The target is the bacterial NADH-quinone oxidoreductase subunit NuoE.

Target sequence: MEIKFDENELKRVEEIKAKYPQTQAALMGVLWLAQKKFGWISKEVIEYVAKLLDLPPSHVDGVVSFYTMYFKKPMGKYHIQVCTNVSCMLRGGEEIYHHLCESLGIKNGEVTPDGLFSIEEVECMGACGGAPMIAINEDYYENLDIPLVDQLLEKLKNGNGTSL

Starting minibinder: MWESIRMLRELAEQIEDEDARDKVLEAADEIMEAAKNGDLDEAEEKVRELLEEVSDGDNPIFKNLSEEQRRQILMALFFMLFLIDEKRHH

Backbone model:
Amino acid sequence: MEIKFDENELKRVEEIKAKYPQTQAALMGVLWLAQKKFGWISKEVIEYVAKLLDLPPSHVDGVVSFYTMYFKKPMGKYHIQVCTNVSCMLRGGEEIYHHLCESLGIKNGEVTPDGLFSIEEVECMGACGGAPMIAINEDYYENLDIPLVDQLLEKLKNGNGTSL
Amino acid sequence: MWESIRMLRELAEQIEDEDARDKVLEAADEIMEAAKNGDLDEAEEKVRELLEEVSDGDNPIFKNLSEEQRRQILMALFFMLFLIDEKRHH
């Protein structure tokens, strides 16, 4: 995929720059838009965004590395983040993680061969009243059990129809 | 929104001062609840409330944050405002 924003996206970049005069706040928003468009923040994306915002590429790379929502490697079309901290694990989070790995045939940090799914273990920061929980891209799912996970996976597999 | 709320929680867990950490975590919970209810105005209000408190160098709860921790939290809160704005355009 060519690393380039279209005319509407460039207009959005200018709005972000005007609204957030602090350089790093604008950078975080532009990086988010880039990740949604390109799937992950490659070296080419870093250089493109750095040029677009007139920032050093090393500064942009530092922000991408520090903030964990930015992907530094290709992820699946559906990136699954599973809470595995102690509180979540006591409520079945480890079972959800292992089930996802077994069902998809991949481990933490891996992508399914068809490119449809990836898994990442994440730590929740505290009382997880909705544990067990996962996020799939921007969507958040609480009070999960194995049947619900299977139901979610089947919906996503069927909705994509075009997997290899 | 959930990524930004998780990011705020991750930053809070690095704070040694229990009162400051708990205040940020409570705000993260409130922002999450507002977002789940689709109440973007309430979510924005909660984000801006925390932003003002952390920005105030004399705030008794946050006065002992390192400059780097303060900057990281403020940038996370600005990013949350960006995401709320994005949701309003959809």
């Amino acid at each position: 995929m060519e690393i380039k924003f279209d005319e509407n996206e460039l207009k959005r970049v200018e709005e972000i720059k005007a609204k957030y005069p602090q350089t790093q706040a604008a950078l975080m928003g532009v990086l988010w838009l880039a990740q949604k468009k390109f799937g992950w923040i490659s070296k080419e994306v870093i250089e493109y965004v750095a040029k677009l915002l007139d920032l050093p590429p090393s500064h942009v790379d530092g922000v991408v590395s520090f903030y964990t929502m930015y992907f530094k490697k290709p992820m699946g079309k559906y990136h699954i983040q599973v809470c595995t901290n102690v509180s979540c694990m006591l409520r079945g989070g480890e079972e959800i993680y292992h089930h996802l790995c077994e069902s998809l045939g991949i481990k933490n940090g891996e992508v399914t061969p068809d490119g449809l799914f990836s898994i990442e273990e994440v730590e929740c920061m505290g009382a997880c009243g909705g544990a067990p929980m996962i996020a799939i891209n921007e969507d958040y799912y609480e009070n999960l059990d194995i049947p619900l996970v299977d139901q979610l996976l089947e919906k996503l597999k069927n909705g994509n129809g075009t997997s290899l | 929104m959930w990524e930004s709320i998780r990011m705020l929680r991750e930053l809070a867990e690095q704070i040694e001062d229990e009162d400051a950490r708990d205040k940020v975590l409570e705000a993260a919970d409130e922002i999450m609840e507002a977002a789940k209810n689709g109440d973007l105005d309430e979510a924005e209000e909660k984000v801006r409330e925390l932003l003002e408190e952390v920005s105030d160098g004399d705030n008794p709860i946050f006065k002992n944050l390192s400059e780097e921790q303060r900057r990281q939290i403020l940038m996370a809160l600005f990013f949350m405002l960006f995401l709320i704005d994005e949701k309003r355009h959809h």

All structures and outcomes here are computer predictions, and none has been confirmed by experiment.

## Positions 72, 75 and 86

Problem: How do the binder swaps glutamine 72 to serine, methionine 75 to phenylalanine and glutamate 86 to arginine affect binding?

Solution: The predicted effect is strongly negative, so the starting design remains the incumbent. Ser72 largely loses the target's Phe66, while Phe75 adds Gln22 to the methionine's contacts. Arg86 trades a salt bridge with the target's Arg12 for one with Glu138. Reversing the charge near Arg12 may hurt, but the swaps cannot be separated.

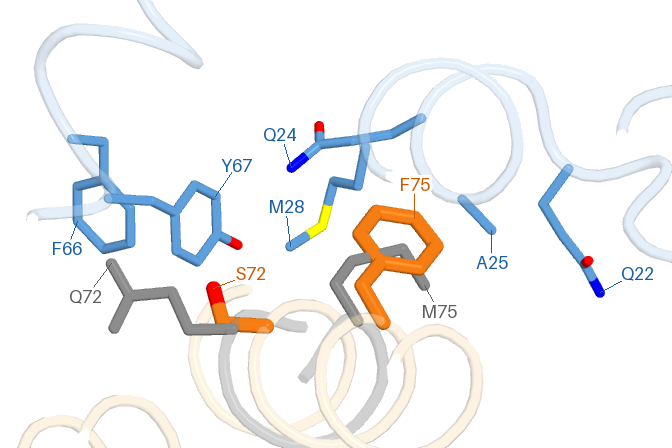
Methionine 75 to phenylalanine and glutamine 72 to serine near the target's Gln24, Met28 and Phe66, with old side chains gray, new ones orange and target residues blue. Here and below, any dashes link polar atoms that lie close in one sampled model; a bond that most other predictions lack is treated as absent in the text.

## Positions 9 and 13

Problem: Should arginine 9 to phenylalanine and glutamate 13 to tyrosine go into affinity maturation?

Solution: They are optional; predicted binding hardly moves, and the incumbent stays. Position 9 shifts from the target's Met125 to Ala127, and Tyr13 adds a hydrogen bond to the Met125 backbone, to no evident benefit.

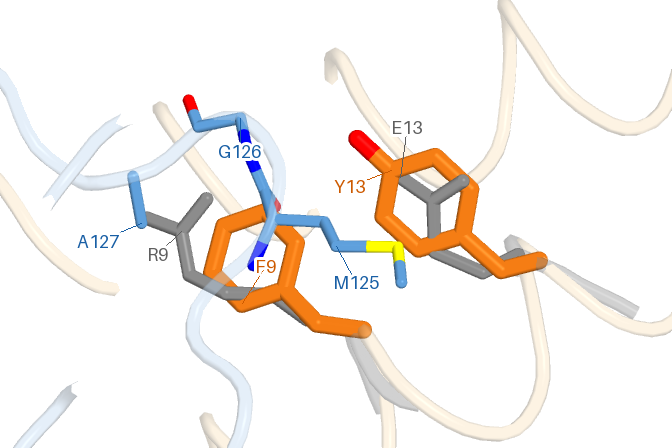
Arginine 9 to phenylalanine and glutamate 13 to tyrosine beside the target's Met125 and Ala127.

## Positions 13, 25 and 72

Problem: Could you say whether glutamate 13 to glutamine, leucine 25 to methionine and glutamine 72 to asparagine are favourable?

Solution: They are predicted to be neutral and are not kept. Gln13 and Met25 only graze the target's Met125. Asn72, a shorter amide, still rests against the target's Phe66.

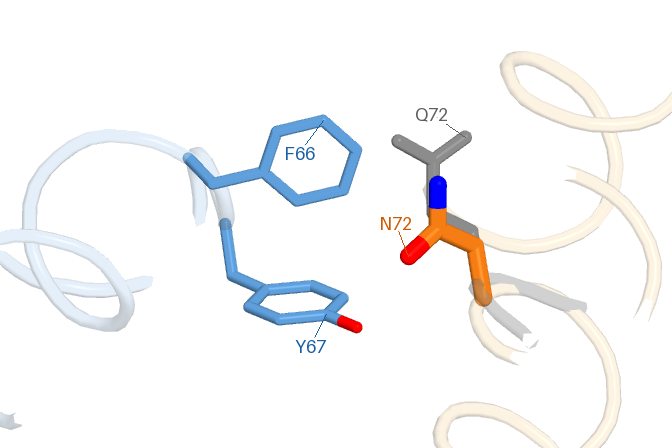
Glutamine 72 to asparagine beside the target's Phe66 and Tyr67.

## Positions 2, 71 and 78

Problem: What is the impact of tryptophan 2 to arginine, arginine 71 to serine and phenylalanine 78 to serine?

Solution: Negative, by prediction, so the incumbent holds. Trp2 lies against the target's Gln81, Ala135, Glu138 and Tyr140; arginine keeps only Tyr140, though it pairs with Glu142. Ser78 loosens contact with the target's Ala25, and position 71 stays marginal. One salt bridge probably cannot replace two rings.

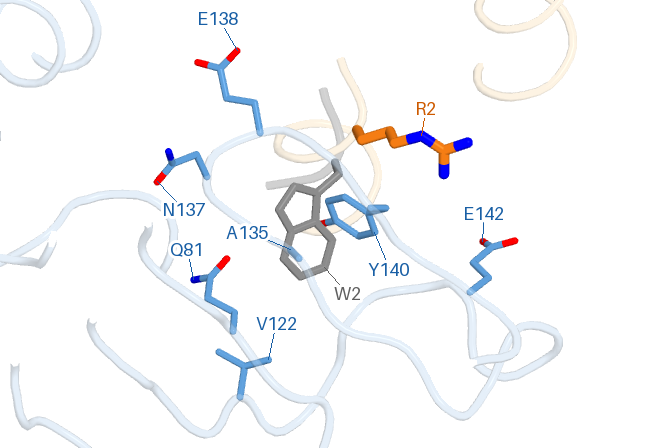
Tryptophan 2 to arginine near the target's Gln81, Tyr140 and Glu142.

## Positions 13, 71 and 79

Problem: Do glutamate 13 to lysine, arginine 71 to alanine and phenylalanine 79 to threonine belong in the next design?

Solution: No; they are expected to undermine binding. Lys13 and Ala71 make no lasting contact. Thr79 keeps the target's Met28 and Met69 but loses Gly29 and Trp32, and a small polar residue may suit this greasy patch poorly.

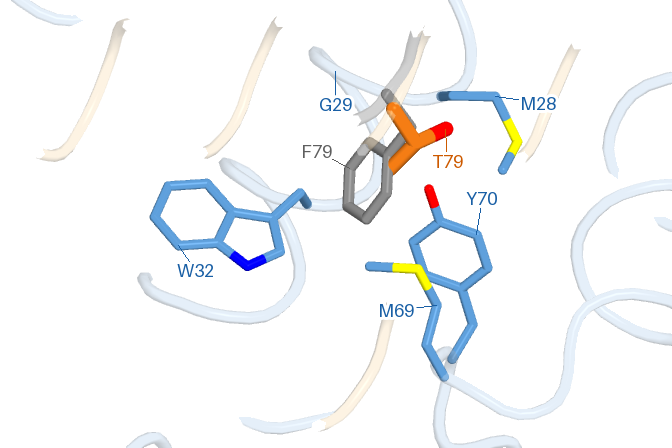
Phenylalanine 79 to threonine among the target's Met28, Trp32 and Met69.

## Positions 36, 81 and 83

Problem: Are lysine 36 to methionine, leucine 81 to glutamate and leucine 83 to glutamate favourable?

Solution: No, the prediction is unfavourable, and they are dropped. Met36 gives up a salt bridge to the target's Glu142 while reaching Met133. Glu81 remains peripheral, and Glu83 pulls away from the target's Trp32. Placing charge beside that ring is a plausible cost.

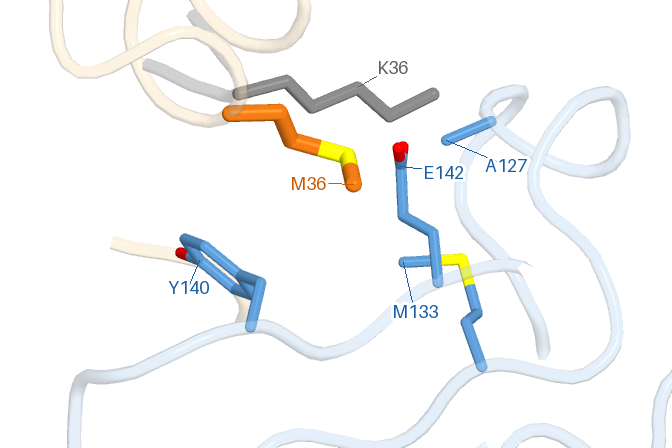
Lysine 36 to methionine near the target's Met133, Tyr140 and Glu142, with the old binder overlaid on the new pose.

## Positions 7 and 10

Problem: How would you describe the effect of methionine 7 to phenylalanine and glutamate 10 to methionine?

Solution: Positive, the prediction says, and this variant becomes the incumbent. Phe7 leaves the target's Met28 but spans Phe66, Tyr67, Thr68 and Met69. Met10 replaces a hydrogen bond to the target's Thr68 with packing. This partly aromatic stretch seems to reward nonpolar cover, though neither swap is tested alone.

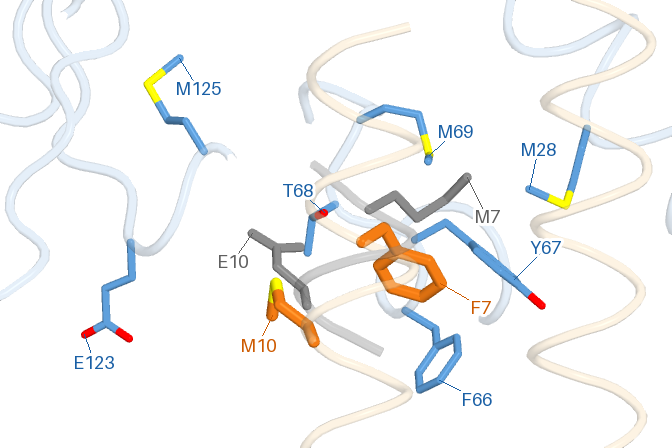
Methionine 7 to phenylalanine and glutamate 10 to methionine along the target's Phe66 to Met69.

## Positions 2 and 78

Problem: Should tryptophan 2 to phenylalanine and phenylalanine 78 to tyrosine be carried forward?

Solution: There is no need; computed binding is about unchanged. Phe2 keeps the target's Tyr140 and exchanges Met133 for Ala135. Tyr78 retains the target's Tyr20 and Ala25 and hydrogen-bonds to Gln22. Similar rings apparently do similar work.

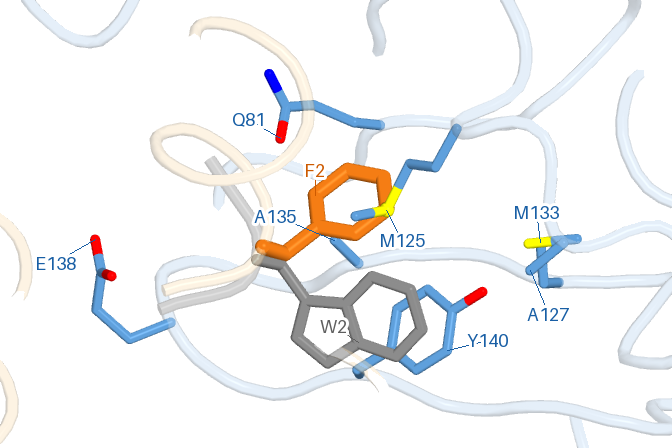
Tryptophan 2 to phenylalanine near the target's Met133, Ala135 and Tyr140.

## Positions 3, 36 and 79

Problem: Would you call glutamate 3 to arginine, lysine 36 to methionine and phenylalanine 79 to leucine favourable?

Solution: They are neutral in prediction, and the incumbent stands. Arg3 gains a salt bridge with the target's Glu120, while Met36 loses one with Glu142. Leu79 holds the target's Met28 and Met69 but not Trp32. Gains and losses may cancel.

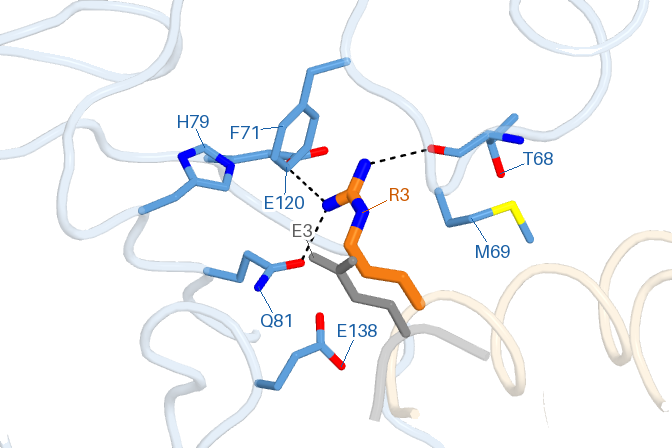
Glutamate 3 to arginine near the target's Thr68, Gln81 and Glu120.

## Positions 3 and 78

Problem: What does glutamate 3 to arginine do when paired with phenylalanine 78 to tyrosine?

Solution: The predicted impact is negligible, so neither is kept. Arg3 again reaches the target's Glu120, and Tyr78 only brushes Tyr20, Gln22 and Ala25. An extra salt bridge need not improve a design.

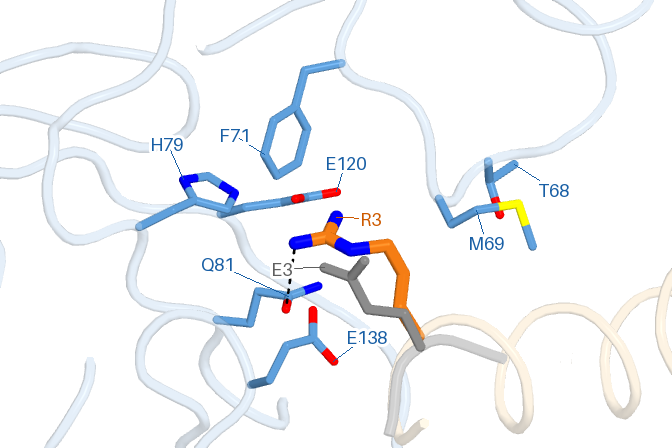
Glutamate 3 to arginine among the target's Met69, Phe71, Gln81 and Glu120.

## Positions 82 and 90

Problem: Should phenylalanine 82 to serine and histidine 90 to glutamine go into affinity maturation?

Solution: No; predicted binding falls sharply. Phe82 sits among the target's Ile16, Gly29, Trp32 and Leu33. Serine keeps the backbone hydrogen bond to the target's Tyr20 but loses all four of those neighbours. Position 90 is marginal either way, so the emptied hydrophobic pocket is the likely cause.

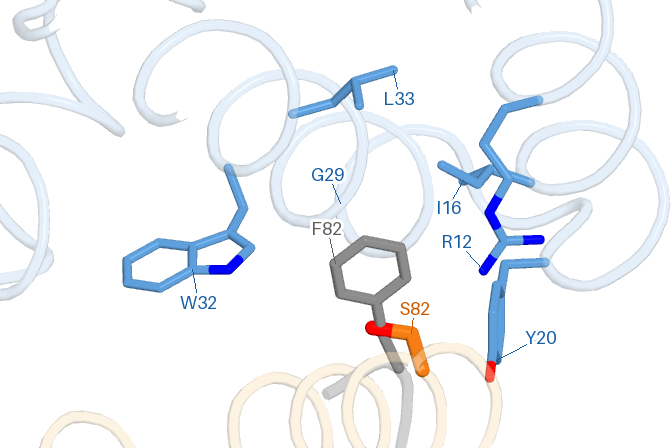
Phenylalanine 82 to serine among the target's Ile16, Tyr20, Trp32 and Leu33.

## Positions 2, 6 and 10

Problem: Could you say whether tryptophan 2 to tyrosine, arginine 6 to glutamine and methionine 10 to leucine help?

Solution: They are predicted to be unfavourable, and the incumbent remains. Tyr2 keeps the target's Tyr140 but moves from Met133 to Ala135. Gln6 exchanges packing on the target's Val122 for a bond to the Met125 backbone, and Leu10 scarcely reaches Thr68. Shorter side chains at 6 and 10 may cover too little.

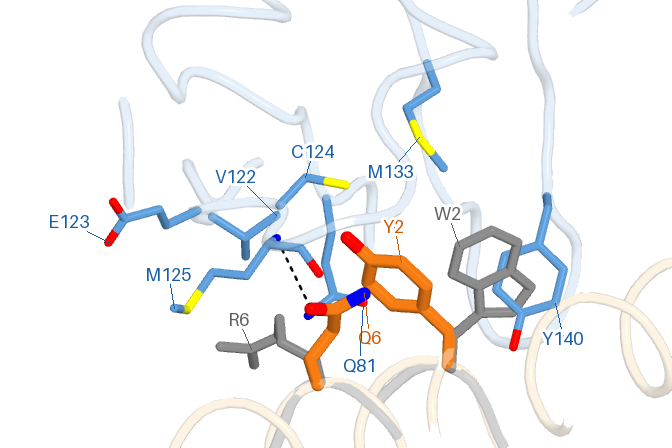
Tryptophan 2 to tyrosine and arginine 6 to glutamine near the target's Val122, Met125 and Tyr140.

## Positions 75, 78 and 83

Problem: How do methionine 75 to glycine, phenylalanine 78 to tyrosine and leucine 83 to alanine affect binding?

Solution: Negligibly, by prediction, and they are set aside. Gly75 gives up packing on the target's Gln24 and Ala25, Ala83 loses Trp32, and Tyr78 shifts from Tyr20 to Gln22. New contacts elsewhere, including the binder's Phe79 against the target's Tyr70, may compensate.

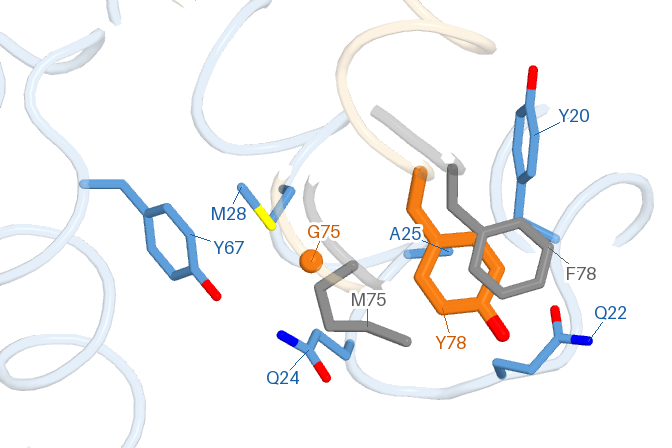
Methionine 75 to glycine and phenylalanine 78 to tyrosine near the target's Gln22, Gln24 and Ala25.

## Positions 4, 78 and 79

Problem: Do serine 4 to threonine, phenylalanine 78 to tyrosine and phenylalanine 79 to leucine belong in the next design?

Solution: Yes; they are expected to boost binding, and this variant is the new incumbent. Thr4 firms up contact with the target's Met69, and Tyr78 keeps Tyr20 and Ala25. Leu79 lets go of the target's Trp32, while the binder's Met75 gains Met28. Tyr78 and Leu79 each appear in earlier neutral variants, so Thr4's added methyl group or the combination may be responsible.

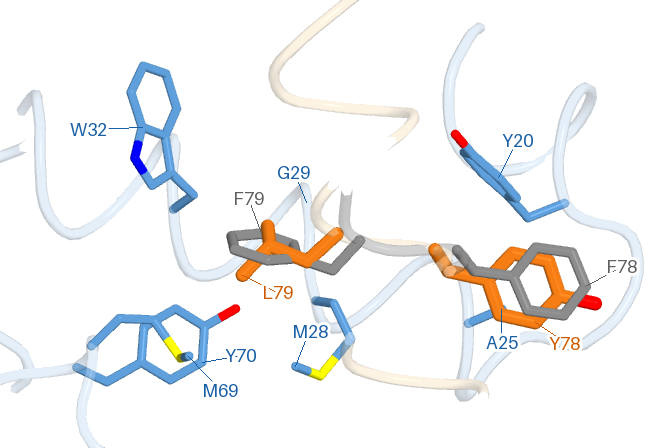
Phenylalanine 79 to leucine and phenylalanine 78 to tyrosine near the target's Tyr20, Ala25, Met28 and Met69.

## Positions 4 and 7

Problem: Are threonine 4 to phenylalanine and phenylalanine 7 to asparagine favourable?

Solution: No, they are predicted to be highly unfavourable and are discarded. Phe4 leaves the target's Met69 for Trp32, and Asn7 loses Phe66 and Thr68. A ring at 4 does not appear to substitute for one at 7, and its bulk may itself interfere.

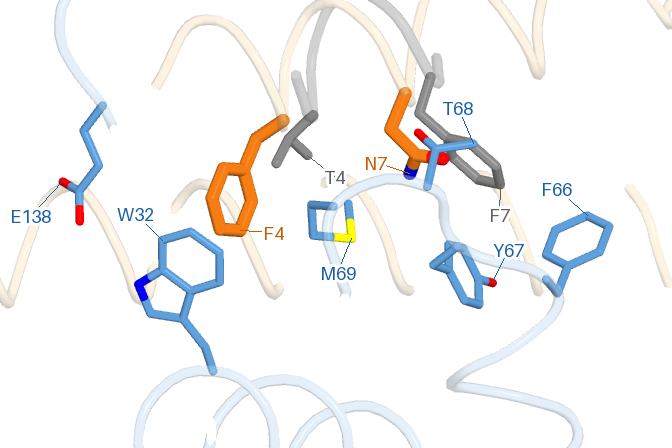
Phenylalanine 7 to asparagine and threonine 4 to phenylalanine near the target's Trp32, Phe66 and Met69.

## Positions 78, 82 and 86

Problem: What is the impact of tyrosine 78 to tryptophan, phenylalanine 82 to valine and glutamate 86 to leucine?

Solution: Negative, in the prediction, so the incumbent holds. Trp78 adds the target's Gln22, but Val82 cannot reach Trp32 or Leu33. Leu86 touches the target's Leu33, yet neither it nor the binder's Asp85 now forms a salt bridge with Arg12. An underfilled pocket and lost charge pairing could both contribute.

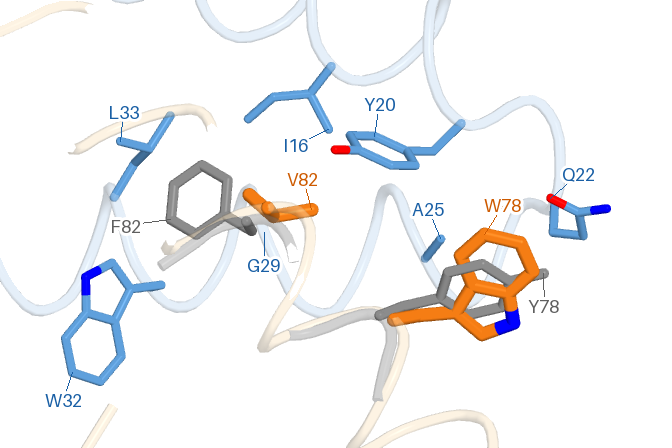
Phenylalanine 82 to valine and tyrosine 78 to tryptophan near the target's Ile16, Tyr20, Trp32 and Leu33.

## Positions 4, 10 and 79

Problem: Should threonine 4 to serine, methionine 10 to glutamate and leucine 79 to phenylalanine be carried forward?

Solution: No; restoring these starting residues weakens predicted binding. Ser4 slackens on the target's Met69, Glu10 trades Met125 for a hydrogen bond to Thr68, and Phe79 regains Trp32. The binder's Trp2 also loses the target's Met133 and Tyr140. Phe7 and Tyr78 seem insufficient to sustain the incumbent's advantage.

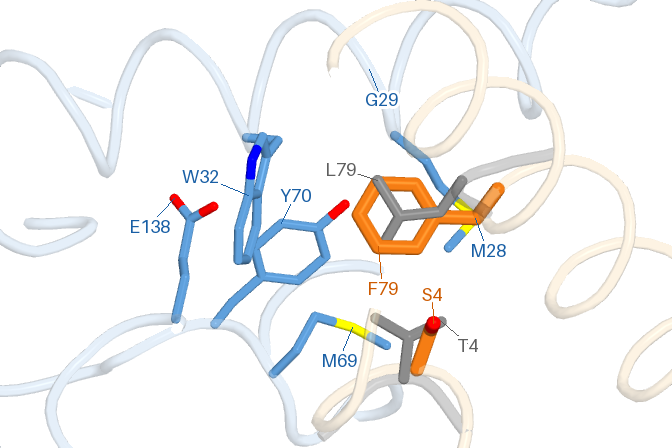
Leucine 79 to phenylalanine and threonine 4 to serine near the target's Met28, Trp32 and Met69.

## What the predictions favor

The best design carries Thr4, Phe7, Met10, Tyr78 and Leu79, and is predicted to bind better than the start, with a confidently modelled interface.

Final sequence: MWETIRFLRMLAEQIEDEDARDKVLEAADEIMEAAKNGDLDEAEEKVRELLEEVSDGDNPIFKNLSEEQRRQILMALYLMLFLIDEKRHH

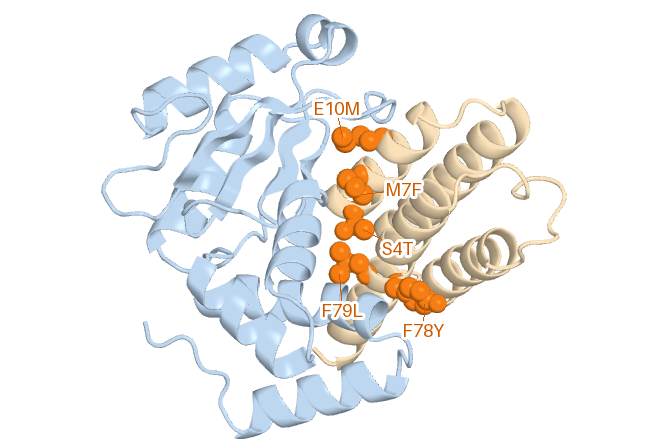
The final complex, with the target pale blue, the binder pale orange and side chains that differ from the start as orange spheres.

Since swaps come in groups, each position's role is an inference. On the binder's first helix, the predictions favor phenylalanine at 7 across the target's Phe66 to Met69, and tryptophan or phenylalanine at 2 against Tyr140. Threonine at 4 suits the target's Met69, while arginine at 6 and methionine at 10 cover the loop around Met125.

On the fourth helix, they favor phenylalanine at 82 in the pocket by the target's Ile16, Trp32 and Leu33, leucine at 79 against Met28 and Met69, and tyrosine or phenylalanine at 78 over Ala25. The binder's Asp85 and Glu86 complement the target's Arg12, and Asp85 also pairs with Lys19.

The predictions argue against small or polar replacements for the binder's Phe7 and Phe82, charge at 2 or 83, and loss of the acid at 86. Extra polar contacts do not appear to make up for lost hydrophobic packing at the main anchors.